A nanobody against a Sutterella DNA repair enzyme, one edit at a time

The surface this nanobody covers combines a strand and loop, running from a histidine through a proline and a leucine, with two helical patches. One patch offers small residues and another leucine, while the other mixes alanines with an aspartate and a second histidine. The target is methylated-DNA--[protein]-cysteine S-methyltransferase from Sutterella, possibly just one domain of it.

Target sequence: MPLILSLKKAAAAGISLRFIHVPLGEGLPLALRCWMLTADADGILGLSSVYSQGCMADEAAGTLLASQPKPASAAGEAYLAAAADRLHAWWAGDGSALNDADKLFSKQLPGTDFEKSVWAAARRVQPGSCASYGDIAGVIGVPRGAQAVGNALRRNPVLLMTPCHRVLPASAA

Starting nanobody (VHH): QLQLVESGGGLVQAGGSMRLSCAASRNIADYAHGWHRQAPGKQRELVAKIVMRYTTYADSVKGRFTISRDNTKNTVYLQMNSLKVEDTAVYYCAAQPKTGFRIYWGQGTQVTVSS

Here is the predicted structure of the unmutated complex.
């Protein structure tokens, strides 16, 4: 039961969790439909699919949504609610709902300084546009760092809100 | 517990218009709502949904169908214009809370489009 163990460890560390889903999204695979948000008292720490956390059936996901963990702090819960509202608006069709969502991010967000600079640059890629790994490398002052940019994007702790899907390898751009 | 009742279906000539209504048994403001349809021998498909103020449509109905809701009447509508024979189906109203996976379904209303 890795998810249940993670919940106990999260609470001990002052981390709040919330499970959210795409409303009327039953045509989507579970990996894209049900998500786990995490926050500390300073902001959002993560967004990941419950599928990647071992939740592989709709019935189990429904249980998570019905039995939300008690938040570790009121501040953490407020950040979770704000992020959930933006995600629901974005899933509903508001393409701008996530544009400045990094204002919700905790300064405790995991990642190296290099990774955080990559993720910050990725957030500047506008909806409907794309950038190459090399473009991001250039913007952050590491012009020969395209491979390292790709590695950093794969470690993105806040899926969707840091839109790594808008950054492509040069051969796909 | 939410109950949904569709009305407004029936027979209509191709090119015509029809409005479906879905009456809810209680306040619907915190629900996502959708219209699905099922033609004989086919799987049920999403036709339109409304979440908050945002609407989404299947490609086959864009520009012809409009979903809307009236929270004061606890009612969701599907306005169907420029109807085609292939729009013939049983139409189902659906509602789902943001906080749970359960989808509430109406019984369905038949729409038949004749050439």

Every structure and binding outcome here comes from computation, and none has been measured. Numbering runs sequentially along each chain, without an antibody scheme. Each mutant is made from the best design so far, called the template, and compared with it. Edits are always in the binder.

Mutant 1. M52R replaces a CDR2 methionine that rests against target A89. The predicted interface is about as good as the template's, so the edit is not kept. The arginine forms a salt bridge with target D85, which may only repay the loss of a nonpolar contact.

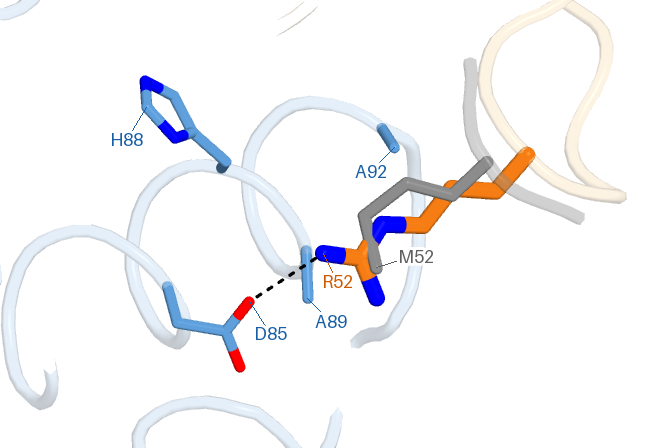
M52R beside target D85, H88, A89 and A92, with the old side chain gray, the new one orange and target residues blue. In every panel, a dashed line is a polar contact in that particular model; some don't hold up in repeat predictions, and the text doesn't count them.

Mutant 2. Y54T shrinks a CDR2 tyrosine that lies against target A92 and D94 and hydrogen-bonds to the latter. With this edit, the binder's predicted hold loosens. The threonine cannot be placed reliably, but it is probably too short to cover what the ring covers.

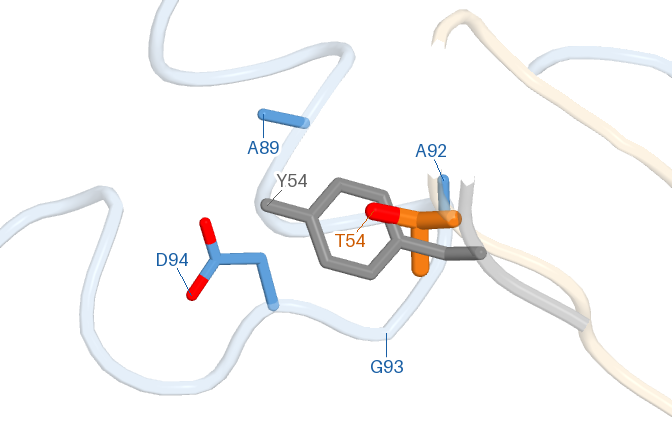
Y54T with target A89, A92, G93 and D94.

Mutant 3. Y54L puts leucine in place of the same tyrosine, next to target A92 and D94. By prediction, this mutant may well bind less tightly than the template. Its pose is uncertain, though the result suggests that nonpolar bulk alone cannot replace a flat ring tipped with a hydroxyl.

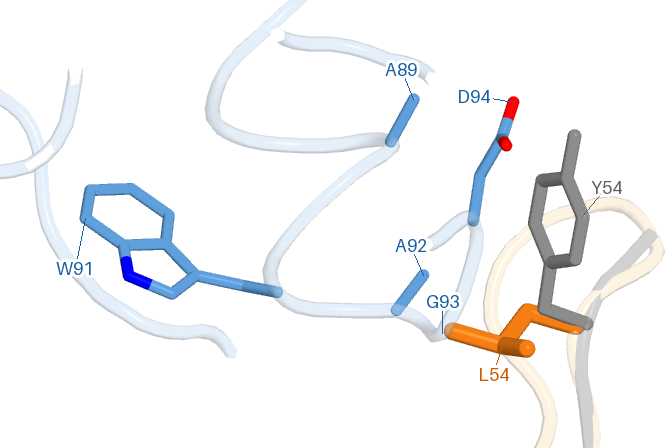
Y54L laid onto the template's pose, near target A89, W91, A92 and D94.

Mutant 4. P97H changes a CDR3 proline whose backbone hydrogen-bonds to target H21. The computed interface is likely on a par with the template's, and proline stays. Histidine makes the same bond, as might be expected of a contact that uses only the main chain.

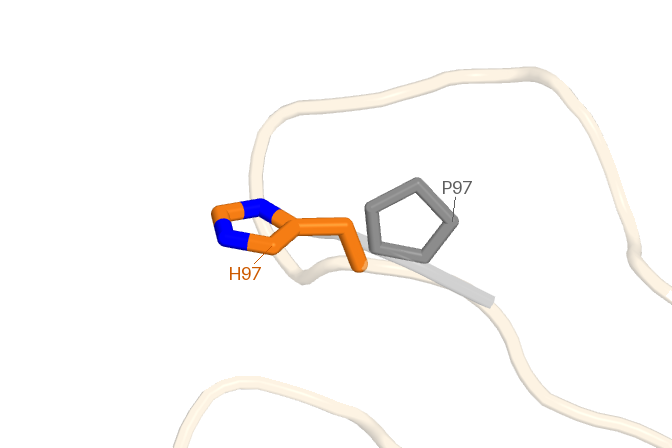
P97H, with no target residue close enough to be drawn.

Mutant 5. Q96V removes a CDR3 glutamine that touches target H21 and L24 and hydrogen-bonds to the L24 backbone. The modelled grip weakens. No dependable pose emerges, but valine is shorter and has no side-chain donor for that bond, a plausible cause.

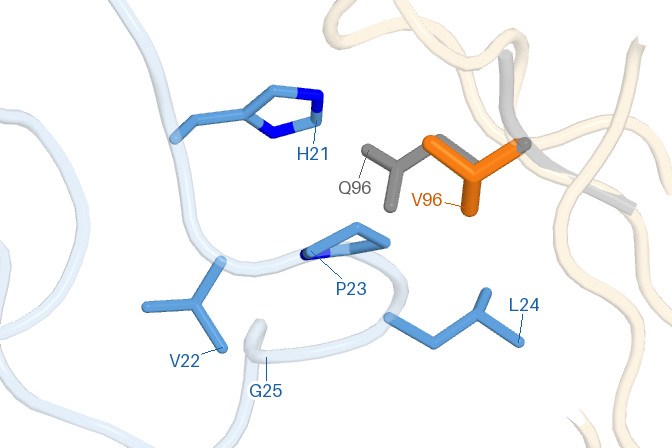
Q96V laid onto the template's pose, beside target H21 through G25.

Mutant 6. G100S adds a small side chain to a CDR3 glycine whose backbone hydrogen-bonds to target H21. This mutant is predicted to bind more tightly and becomes the template. Serine keeps the same bond, so the contacts do not explain the gain. One possibility is that it steadies the loop, since serine allows fewer backbone shapes than glycine.

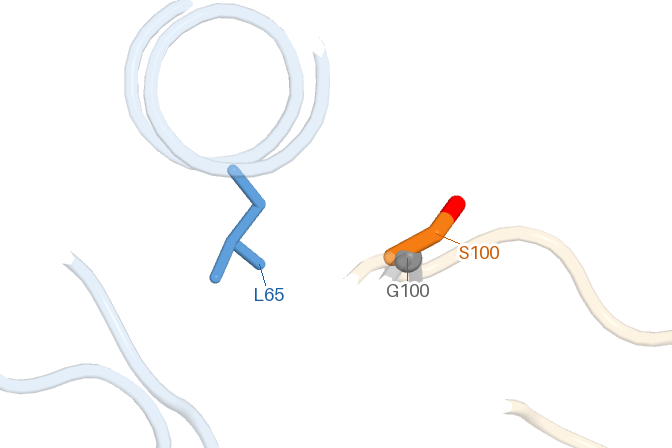
G100S beside target L65.

Mutant 7. K49W replaces a CDR2 lysine that hydrogen-bonds to the backbone of target P23 and L24 and leans on L24. The predicted interface is far worse than the template's. The new contacts are uncertain, but a broad, rigid tryptophan seems ill suited to a place where a slender amine reaches the target's main chain.

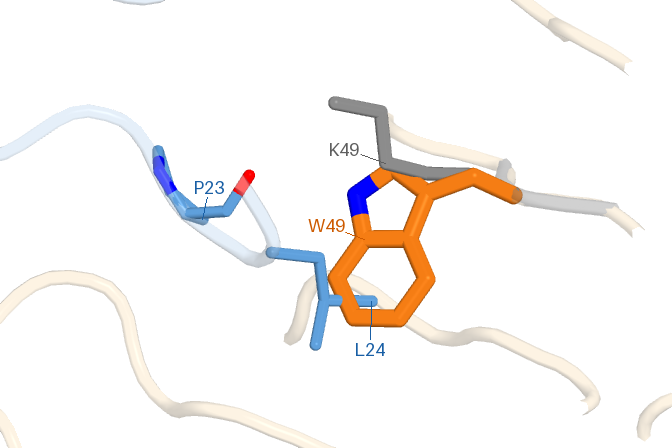
K49W laid onto the template's pose, with target P23 and L24.

Mutant 8. T99M lengthens a CDR3 threonine that only grazes target H21 and L65. The binder's hold is expected to slacken. Without a trustworthy pose the reason is unclear, although there may be little room for a longer side chain.

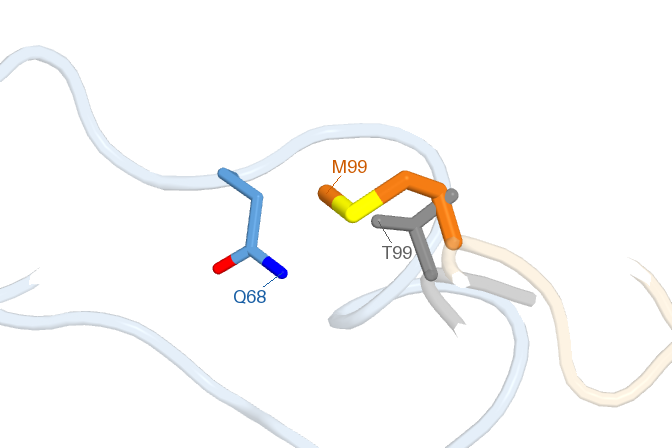
T99M near target Q68.

Mutant 9. Y54I returns to the tyrosine, which in this template covers target A92, G93 and D94. The calculation suggests weaker binding than the template's. Isoleucine meets target A89, A92 and D94, and binder M52 picks up target H88. Together with the threonine and leucine results, this suggests that the ring or its hydroxyl supplies something smaller side chains lack.

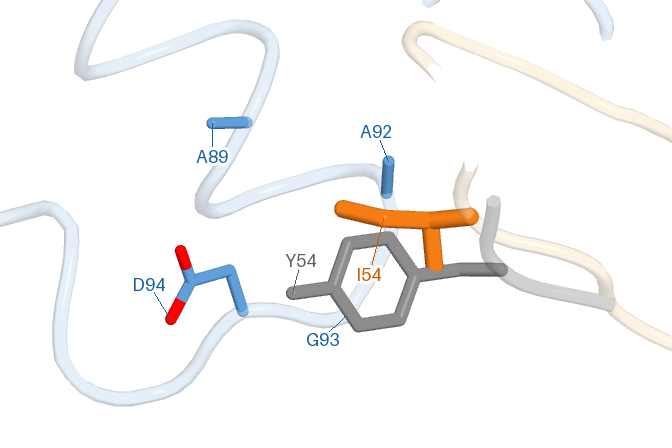
Y54I with target A89, A92, G93 and D94.

Mutant 10. T99L puts leucine where threonine brushes target H21 and L65. The computed interface is likely poorer than the template's. As with methionine, the pose is unresolved, and the two results hint that larger nonpolar residues fit this part of the loop badly.

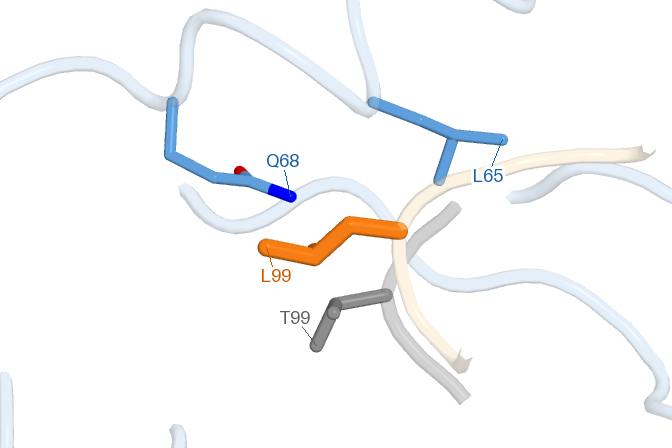
T99L beside target L65 and Q68.

Mutant 11. Q96W brings a large aromatic ring to the glutamine position that contacts target H21 and L24 and bonds to the L24 backbone. The predicted hold loosens sharply. Tryptophan cannot be positioned with confidence. Since both a smaller and a larger residue lose ground, glutamine's reach and polar amide probably matter.

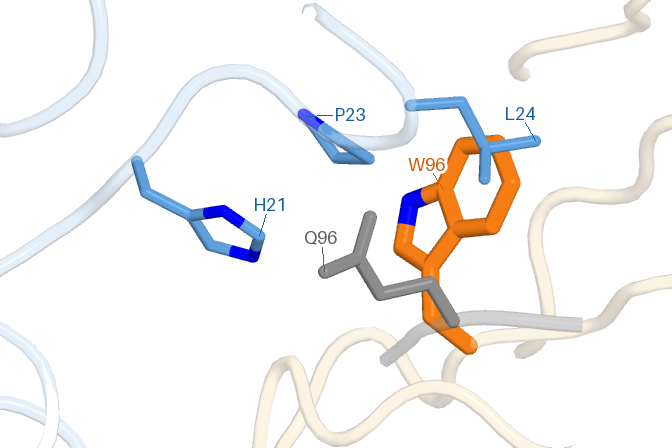
Q96W laid onto the template's pose, with target H21, P23 and L24.

Mutant 12. K49Y swaps in tyrosine for the lysine bonded to the backbone of target P23 and L24. This mutant is expected to bind far less tightly than the template. Again no reliable pose is available. Tyrosine and tryptophan can both donate a hydrogen bond, so what they lack may be lysine's flexibility, narrow shape or charge.

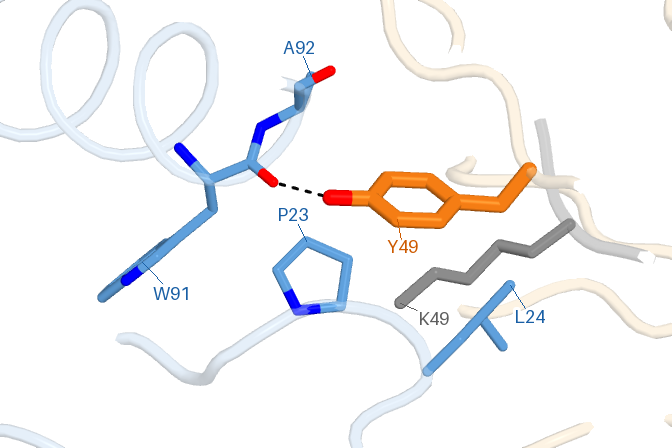
K49Y with target P23, L24, W91 and A92.

Mutant 13. F101P replaces a CDR3 phenylalanine nestled among target H21, C34, A61, G62 and L65. The predicted interface roughly matches the template's, and phenylalanine is retained. Proline reaches only target G62 and L65, so the contacts do not explain the tie.

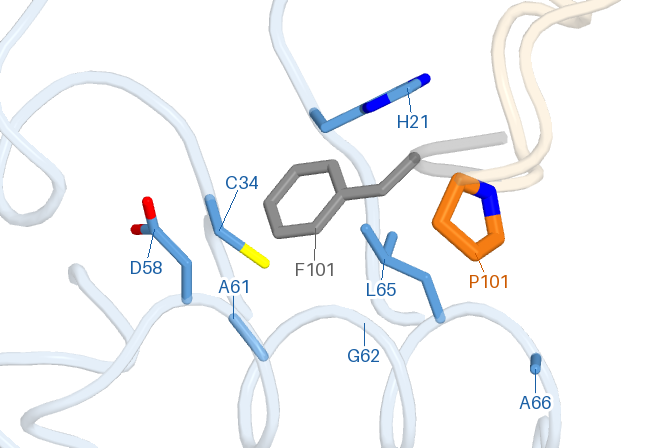
F101P among target H21, C34, A61, G62 and L65.

Mutant 14. T99S trims a methyl group from the threonine that skims target H21 and L65. The modelled hold is essentially unchanged, and the template stands. Serine touches the same residues just as lightly. Set beside methionine and leucine, it suggests a preference for something small and polar.

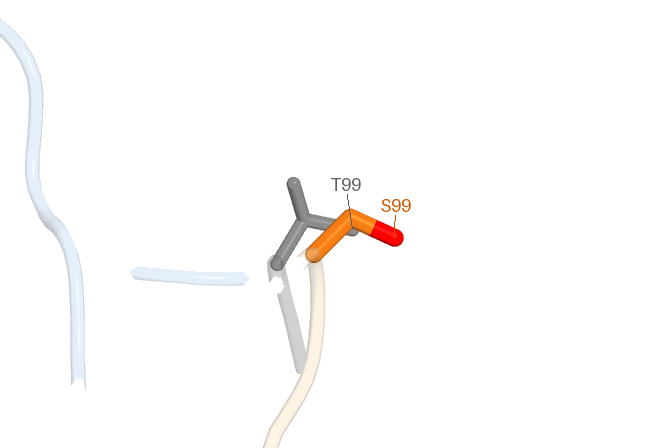
T99S, with no target residue near enough to show.

Mutant 15. K98E reverses the charge of a CDR3 lysine that lies against target H88 and bonds through its backbone to target H21. By prediction, this mutant may well bind more tightly, and it becomes the template, with G100S carried along. Glutamate keeps the backbone bond but leaves target H88, which binder V51 and M52 now touch. V51 also trades target A92 for P23, while binder A32 loses target L24 and binder Y54 loses target G93. Glutamate gains no partner of its own, so the benefit may come from this resettling of CDR2.

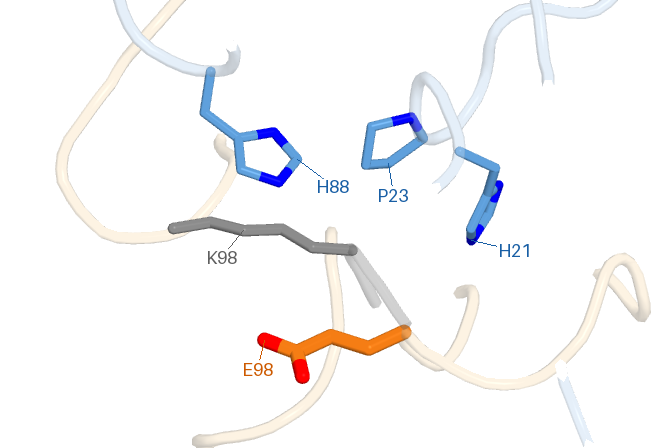
K98E with target H21, P23 and H88.

Mutant 16. F101Y adds a hydroxyl to the phenylalanine, now surrounded by target H21, L30, C34, D58, A61, G62 and L65. The computed interface is much worse than the template's. Tyrosine keeps only target D58 and L65. Elsewhere, binder R53 loses a salt bridge to target D85 and binder V51 leaves target H88, while binder A32 slides from target P23 to L24 and binder T56 gains a bond to the backbone of target A92. The largely nonpolar pocket probably cannot house the hydroxyl, and the binder shifts as a result.

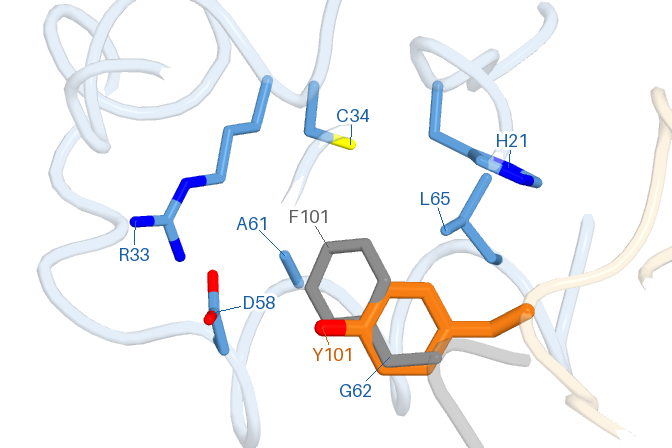
F101Y among target H21, C34, D58, G62 and L65.

Mutant 17. M52R comes up again, in a template where the methionine rests on target H88. The predicted hold tightens, and the edit joins K98E and G100S in the template. Arginine keeps the H88 contact and forms a salt bridge with target D85, despite the like charge of target R18 nearby. Binder S100 also regains its backbone bond to target H21. In mutant 1 the salt bridge replaced a packing contact, whereas here it adds to one, which may explain the difference.

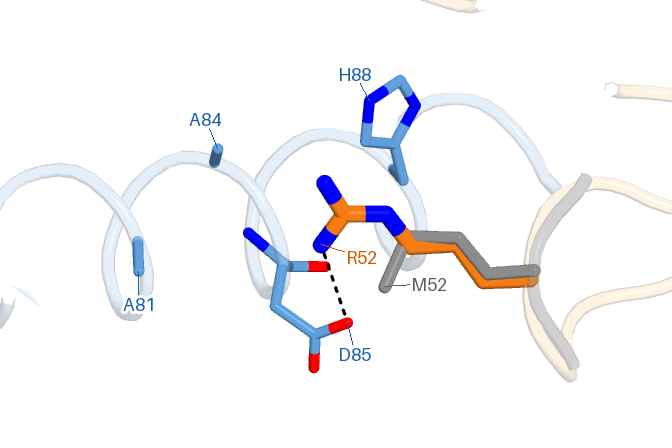
M52R with target A81, A84, D85 and H88.

Mutant 18. F101P is repeated with the phenylalanine seated among target H21, L30, C34, D58, A61, G62 and L65. This mutant is predicted to bind less tightly than the template and is dropped. Proline touches only target L65 and A66. Binder A32 moves from target P23 to L24, binder K49 gains a bond to the L24 backbone, and binder V51 leaves target P23 and H88 for A92. The ring has wider contacts here than in the template for mutant 13, so removing it plausibly costs more.

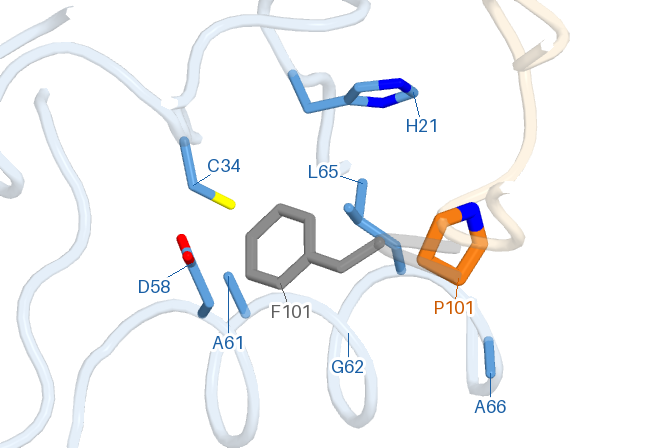
F101P among target H21, C34, D58, L65 and A66.

The best design of the series is mutant 17, M52R+K98E+G100S. It has a confidently modelled interface and is predicted to be far better than the start.

Final sequence: QLQLVESGGGLVQAGGSMRLSCAASRNIADYAHGWHRQAPGKQRELVAKIVRRYTTYADSVKGRFTISRDNTKNTVYLQMNSLKVEDTAVYYCAAQPETSFRIYWGQGTQVTVSS

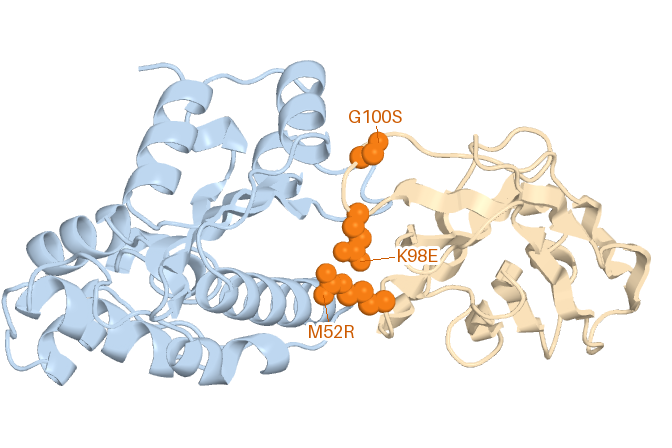
The final complex, with the target pale blue, the binder pale orange and side chains that differ from the start as orange spheres.

Along the target's H21 to L24 stretch, the predictions favor slim, flexible hydrogen-bond donors. Binder K49 and Q96 reach the target's backbone there, and aromatic replacements at either position are very costly. The main chain of binder residues 97, 98 and 100 bonds to target H21. Within that loop, position 97 accepts proline or histidine, 98 does better with glutamate than lysine, and 100 does better with serine than glycine. Position 99, whose backbone bonds to that of target A66 in the final model, is best kept small and polar, avoiding methionine and leucine.

On the helical patches, the predictions favor two particular rings and a positive charge. Binder F101 fills the pocket around target L30, C34 and L65, where tyrosine fares badly and proline at best ties. Binder Y54 finishes against target H88, A89 and A92 with a hydrogen bond to D85, and threonine, leucine and isoleucine all fall short there. Arginine at binder position 52 joins R53 in pairing with target D85, but its predicted benefit appears only in the template carrying K98E+G100S, so an edit that ties once can be worth testing again after the interface shifts.